The target was the flagellar basal body rod protein FlgB from Planctomycetota.

Target sequence: MNIGLDKTFGLLENMLDVSSLRHKVVANNIANVNTPGYKKMVVNFEGELEKAIQSSSQKNFNKFEPKVVISEDVVDGTLRNDGNTVDMEKEVATLLKNTGFYKIYSQLLAKKFDLVKAAIDGSKG

Starting binder sequence: DYELRRLKLIRKSLKDMIRILKLLKKVLEDDGDDDDAEEVEEAIDMLDDLVDETSDQIDEEEEAIEREND

The two are predicted to dock like this:
Amino acid sequence: MNIGLDKTFGLLENMLDVSSLRHKVVANNIANVNTPGYKKMVVNFEGELEKAIQSSSQKNFNKFEPKVVISEDVVDGTLRNDGNTVDMEKEVATLLKNTGFYKIYSQLLAKKFDLVKAAIDGSKG
Amino acid sequence: DYELRRLKLIRKSLKDMIRILKLLKKVLEDDGDDDDAEEVEEAIDMLDDLVDETSDQIDEEEEAIEREND
Repeated sequence: MNIGLDKTFGLLENMLDVSSLRHKVVANNIANVNTPGYKKMVVNFEGELEKAIQSSSQKNFNKFEPKVVISEDVVDGTLRNDGNTVDMEKEVATLLKNTGFYKIYSQLLAKKFDLVKAAIDGSKG
Repeated sequence: DYELRRLKLIRKSLKDMIRILKLLKKVLEDDGDDDDAEEVEEAIDMLDDLVDETSDQIDEEEEAIEREND
């Protein structure tokens, strides 16, 4: 059994990195909720992950890169008079969702590290 | 209604999490990481419970609004 090099370890690290990036992007959107003309930014990752799985290709998912794009998502909300596209309630919901993902990915990675630590310590036998 | 909109956004977020975790679970199973896939399934089950709880709160809020409109 390959303790520290399984294929999904890289995917989990990438998903954790995506979560950290999305947290920063959402924080920047919130910081600019009152900036006239500001267009919110989003991280596009989960849609690309779904496409890769649907293609049935046996790809290395740990190389899958998140994309940060300027949002043109006017469908979810009314444009503000100042041209700002930030919807505070949606940003808060995204932050909550992202925090939940971060916790799950962190817990899975911590479990993998605990298995490596136990193997190294040898004392848990 | 502000509270109803808030509850529906939370429920949508929970359902989005479940969808992504199901994709992760499939990848883990396909790569032979069955223990990690089972861990993700447990998280999905917890989120399903939260979706049910949030749906109950949405139903209660909709009923309260209906009574006020009568």

Nothing was measured at the bench: all structures and binding outcomes were model predictions.

## Candidate 1

The swap D31->Q, at the end of the binder's first helix, left predicted binding about the same. Aspartate had rested against the target's K7 and T8, while glutamine kept only K7, so the negative charge seemed dispensable. The starting design remained the template, meaning the best design so far, on which each candidate was built.

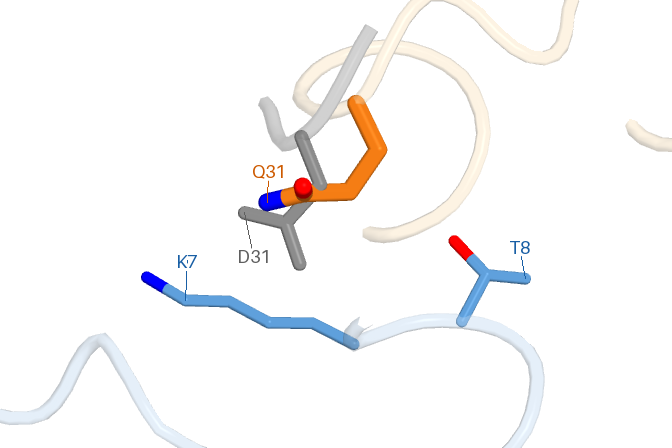
D31->Q beside target K7 and T8, with the old side chain gray, the new one orange and target residues blue. In every panel, a dashed line is a polar contact in that particular model; the description keeps to bonds found in a majority of the models.

## Candidate 2

Together, Y2->R, M17->Q and L24->A in the first helix made no appreciable difference to predicted binding and were not kept. R2 engaged target E89, and Q17 traded target K97 and G100 for a hydrogen bond to Y105 while retaining F101. A24 largely gave up leucine's contacts with target L11 and L12. The binder also shifted, bringing its R6 against target V92, A93 and L96, which may have offset the losses.

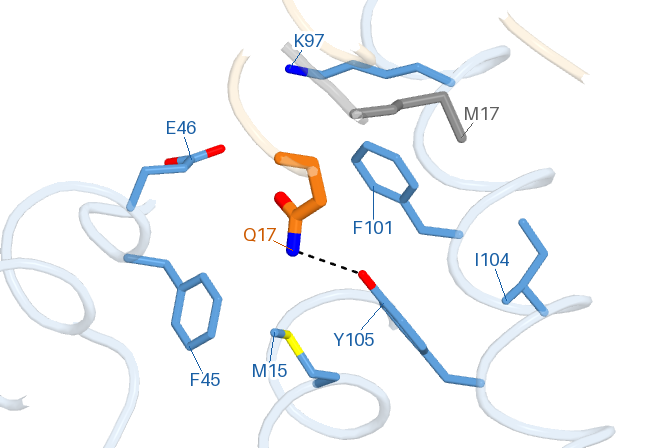
M17->Q with target residues including K97, F101 and Y105.

## Candidate 3

With V27->I in the first helix and A43->N in the second, the binder was predicted to bind better and became the template. Neither position changed partners: I27 met target L11, I53 and F61, and N43 met target I104. Isoleucine's extra carbon may have filled that hydrophobic patch more fully, but neither swap was tested alone.

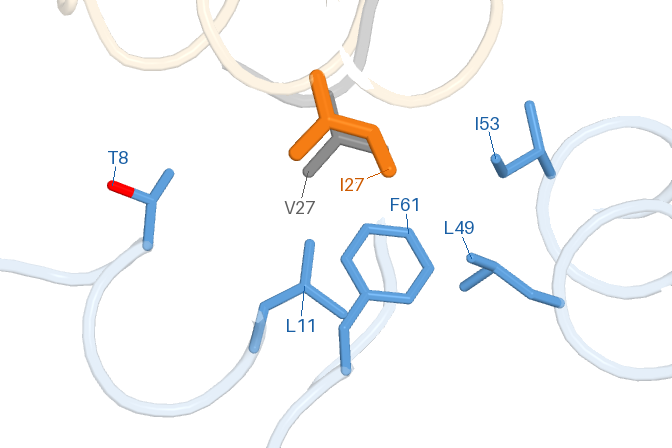
V27->I among target L11, L49, I53 and F61.

## Candidate 4

The pair L21->F and N43->M was predicted to bind worse and was dropped. In the template, L21 lay against target F101 and I104, and N43 shared I104. Enlarging both side chains might have crowded that spot, although the new complex was too uncertain to show it.

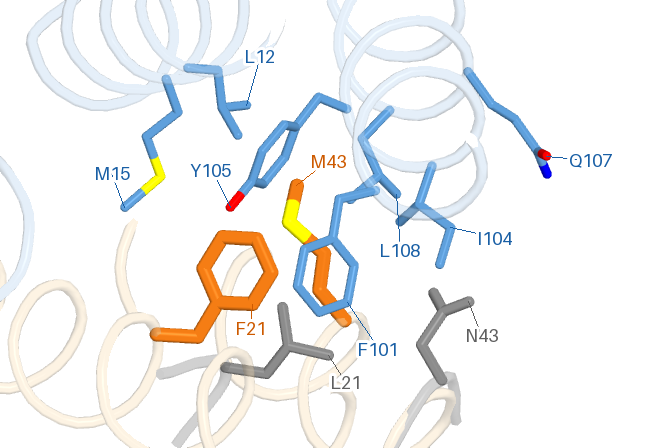
L21->F and N43->M near target F101, I104 and L108.

## Candidate 5

Two second-helix swaps, D36->E and L47->V, gave better predicted binding and were carried forward. Like aspartate, E36 touched target L108 and formed a salt bridge with K112, but it lost the bridge to K111 and also lay along K112. Binder I27 gained target L49. Position 47 had no stable target contact before or after, so any contribution from it was probably indirect.

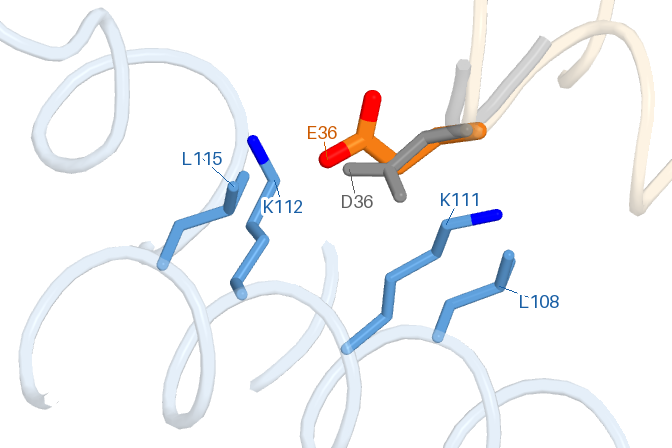
D36->E beside target L108, K111, K112 and L115.

## Candidate 6

A binder carrying S13->D, L21->Q and L23->T was predicted to bind far worse, so the template stood. The candidate could not be placed reliably. S13 had hydrogen-bonded to the backbone of target A93, L21 had covered target F101 and I104, and L23 had met target L49, E50 and I53. Making both leucines polar plausibly eroded the helix's hydrophobic face, though the new charge could also have hurt.

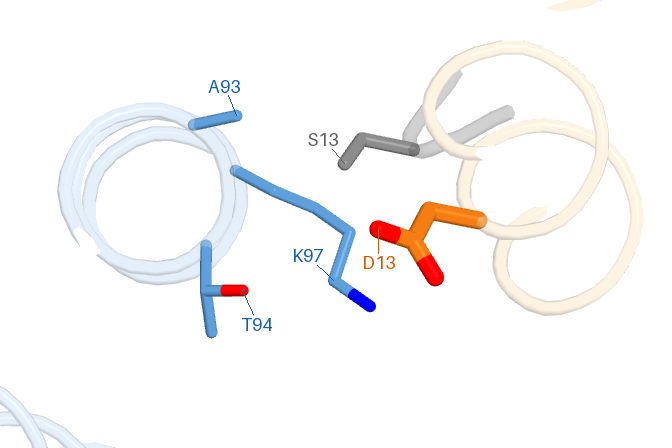
S13->D near target A93, T94 and K97.

## Candidate 7

Predicted binding was far worse after R6->M, L9->E and L23->N, and all were discarded. No trustworthy complex emerged. Binder R6 had only grazed target E89, whereas L9 had leaned on E89 and K90. A glutamate there might have repelled E89, and asparagine at 23 offered less nonpolar surface to target I53.

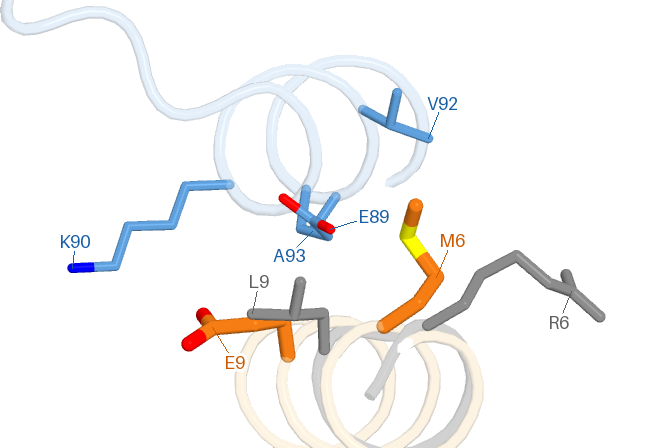
L9->E and R6->M near target E89, K90, V92 and A93.

## Candidate 8

The combination of Y2->R, D31->L and D35->F was predicted to bind better and became the template. R2 formed a salt bridge with target E89, which tyrosine had scarcely reached. L31 stayed against target K7, without the old salt bridge or T8 contact. On the second helix, F35 found target L115, where aspartate had merely brushed K111. The new charge pair and nonpolar contact may have outweighed the losses, which included binder E36's bridge to target K112, but no single swap could be credited.

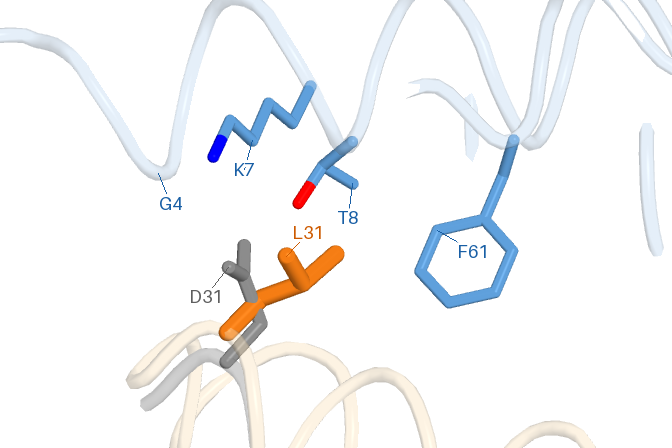
D31->L with target G4, K7, T8 and F61.

## Candidate 9

L23->M with V40->P was predicted to bind far worse and was rejected. The contacts explained little: M23 kept target E50 and added I53, P40 still met target L108, and binder L21 lost target F101. Proline lacks the backbone hydrogen that a helix relies on, so a disturbed second helix was the likelier cause.

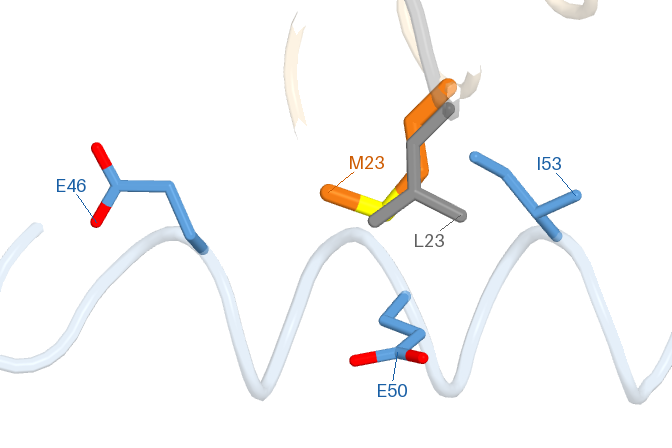
L23->M beside target E46, E50 and I53.

## Candidate 10

Pairing R2->E with L21->F made predicted binding far worse, and neither was kept. The salt bridge to target E89 gave way to two neighbouring negative charges. F21 retained target F101 and I104, but binder S13, L24 and I27 lost target K97, L11 and L49, respectively. Repulsion, a bulky ring nudging the helix, or both could have been responsible.

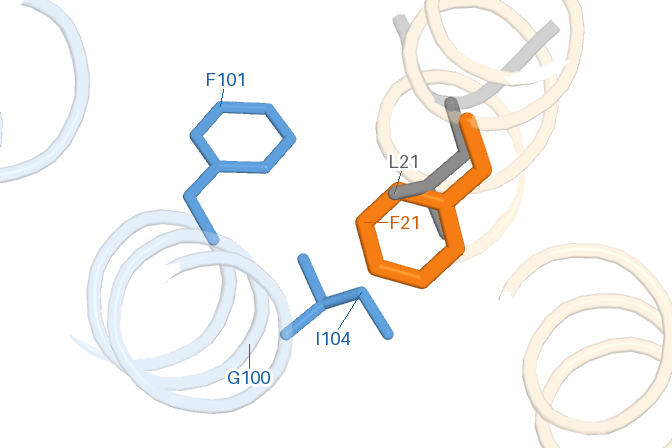
L21->F against target G100, F101 and I104.

## Candidate 11

The candidate with R5->K and I20->M was predicted to bind worse and was set aside. K5 preserved the salt bridges to target D87 and E89, while M20 kept target E46 and F101 and added L49. These contacts did not account for the decline.

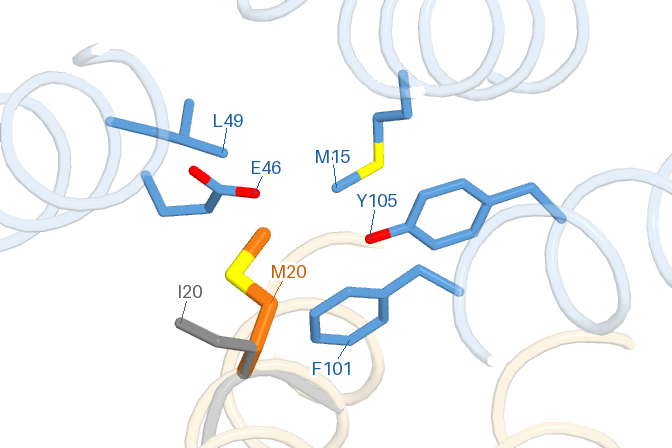
I20->M among target residues including E46, L49 and F101.

## Candidate 12

Far worse predicted binding followed L9->K and L23->H, leaving the template unchanged. The complex could not be modelled with confidence. Lysine put a positive charge where leucine had touched target E89 and K90, and histidine put a polar ring where leucine had met target E50. Both sites may have favored nonpolar contact with the carbon stems of those charged residues.

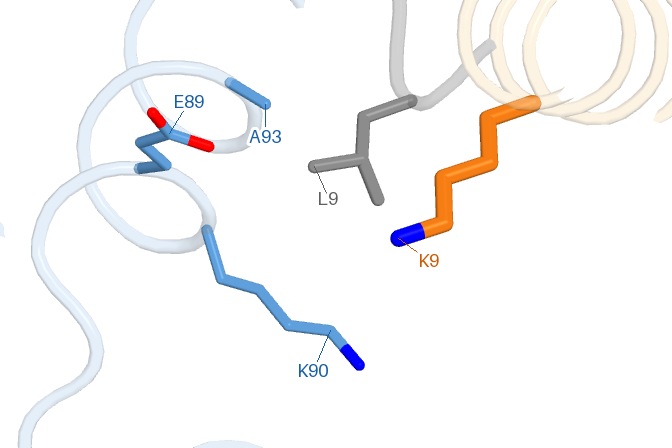
L9->K near target E89, K90 and A93.

## Candidate 13

L9->M, joined by D33->S in the binder's loop, was predicted to bind worse and was not adopted. Methionine kept leucine's partners. S33 preserved the hydrogen bond to target T8 but lost the salt bridge to K112, and binder E36 also stopped lying against K112. A looser hold on that lysine was a plausible, unisolated cause.

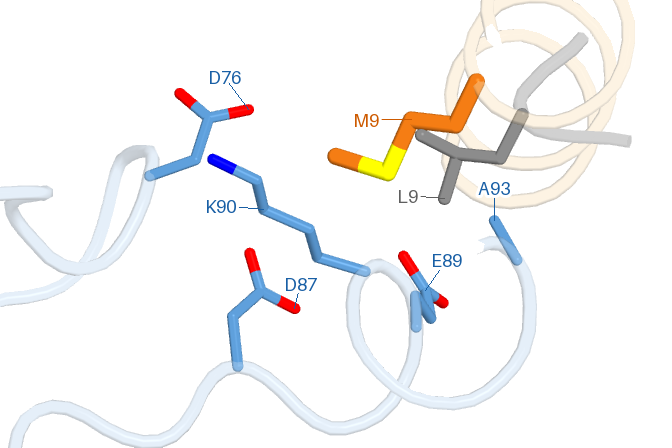
L9->M with target residues including E89, K90 and A93.

## Candidate 14

On its own, E36->T was predicted to bind better, giving a new template. Glutamate had lain along target K112 and hydrogen-bonded to its backbone, whereas threonine settled against target L108. Binder L24 also regained target L12, and binder D33 drew against target T8. The shorter, uncharged side chain may have let this end of the binder seat more closely.

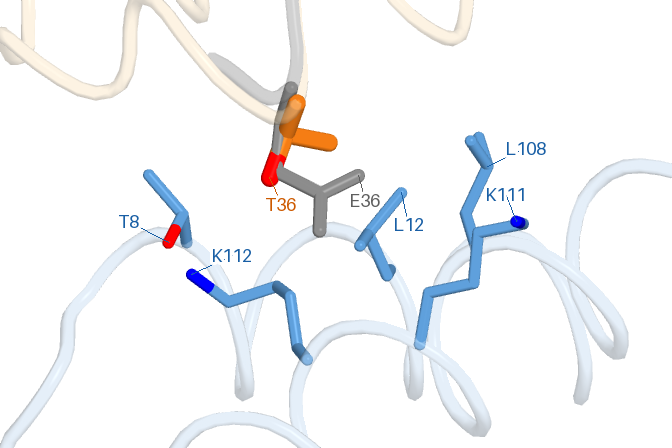
E36->T with target T8, L12, L108, K111 and K112.

## Candidate 15

S13->A, L31->M and E63->A were together predicted to bind about as well as the template, which stayed. A13 kept target K97 but lost A93, M31 kept target K7 but lost T8, and position 63 had no lasting target contact. Binder R2's bridge to target E89 also vanished, suggesting that neither it nor serine's hydrogen bond was essential.

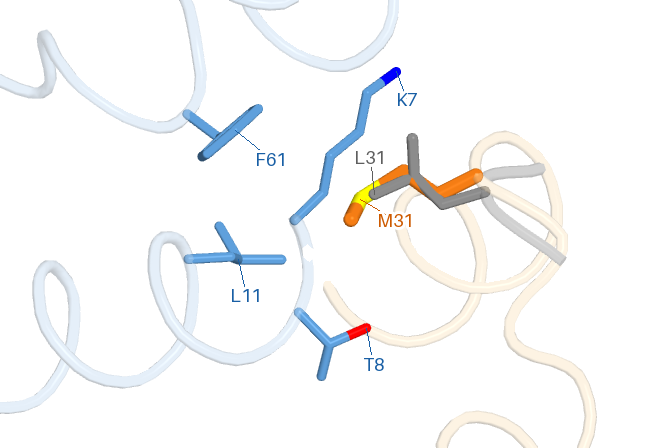
L31->M beside target K7, T8, L11 and F61.

## Candidate 16

Predicted binding held level with L9->A, S13->A and M46->K, which were not carried forward. A9 only skimmed the target, A13 touched target A93 and K97 without a hydrogen bond, and K46 found no steady partner. Leucine's bulk at 9 therefore seemed unnecessary, at least in this combination.

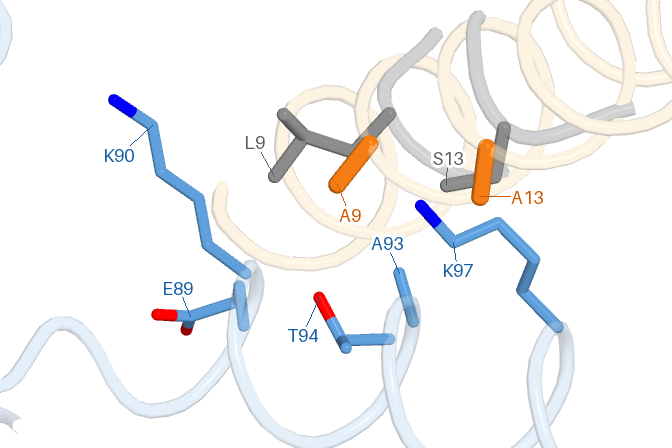
S13->A and L9->A along target E89, K90, A93, T94 and K97.

## Candidate 17

The single swap D48->K was predicted to bind neither better nor worse, so the template was retained. Neither side chain at this second-helix position consistently reached the target, which probably explained the tolerance for a charge reversal. Binder T36 lost target L108 at no evident cost.

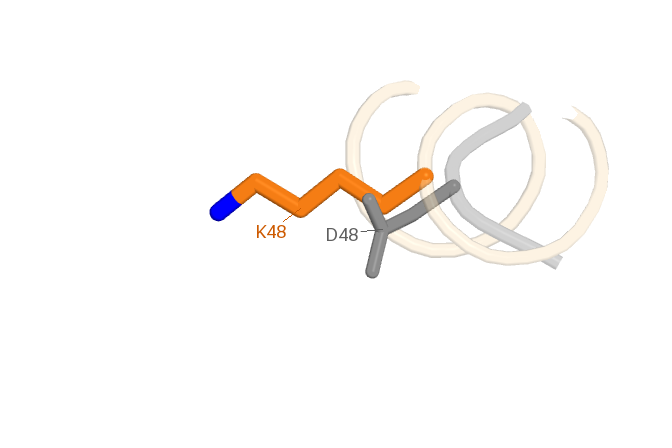
D48->K, with no target residue near enough to be drawn.

## Candidate 18

With L9->Q and L24->V, the binder was predicted to bind worse, and the swaps were dropped. Q9 kept target K90 but lost E89. L24 had nestled against target L11, L12 and Y105, a patch the shorter valine hardly reached. Lost reach was an incomplete explanation, since alanine had been tolerated at each position in other combinations. Valine's poorer fit in helices or glutamine's polarity may have mattered.

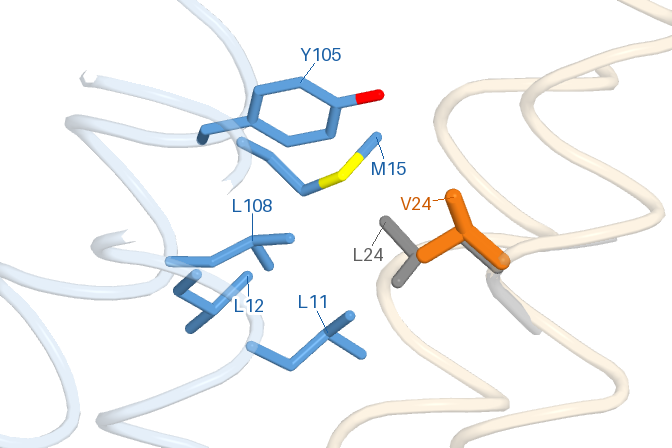
L24->V among target L11, L12, M15, Y105 and L108.

## The resulting design

Candidate 14 was the best overall and was predicted to bind far better than the start, with a confidently modelled interface. It carried Y2->R, V27->I, D31->L, D35->F, D36->T (by way of glutamate), A43->N and L47->V.

Final binder sequence: DRELRRLKLIRKSLKDMIRILKLLKKILEDLGDDFTAEEVEENIDMVDDLVDETSDQIDEEEEAIEREND

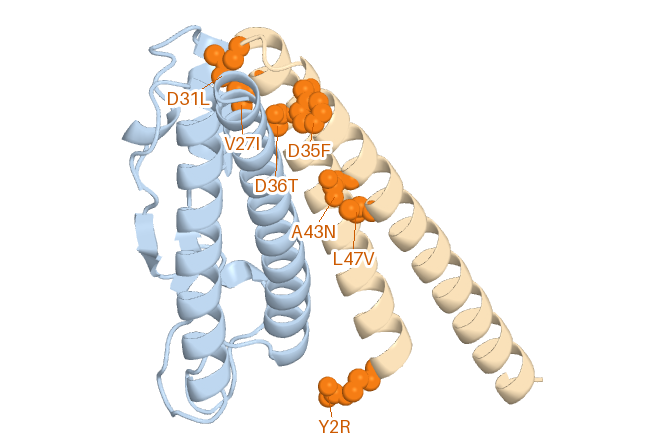
The final complex, with the target pale blue, the binder pale orange and side chains that differ from the start as orange spheres.

## What the predictions favored

The predictions favored a hydrophobic face on the binder's first helix: M17, I20 and L21 around target F101, and L23, L24 and I27 across target L11, L12, I53 and F61. Charged binder residues flanked it, with R2 and R5 facing target E89, D16 facing K97, R19 facing E50 and D33 facing K112. On the second helix, the favored design set F35 against target L115, T36 and V40 against L108, and N43 against I104. Threonine over glutamate at 36 was the only gain traced to a single swap.

Binder positions 13, 31, 46, 48 and 63 tolerated some change. The choices to avoid, all inferred from combined swaps, were polar residues at 23, phenylalanine or glutamine at 21, either charge at 9, an acid at 2 and proline within the second helix.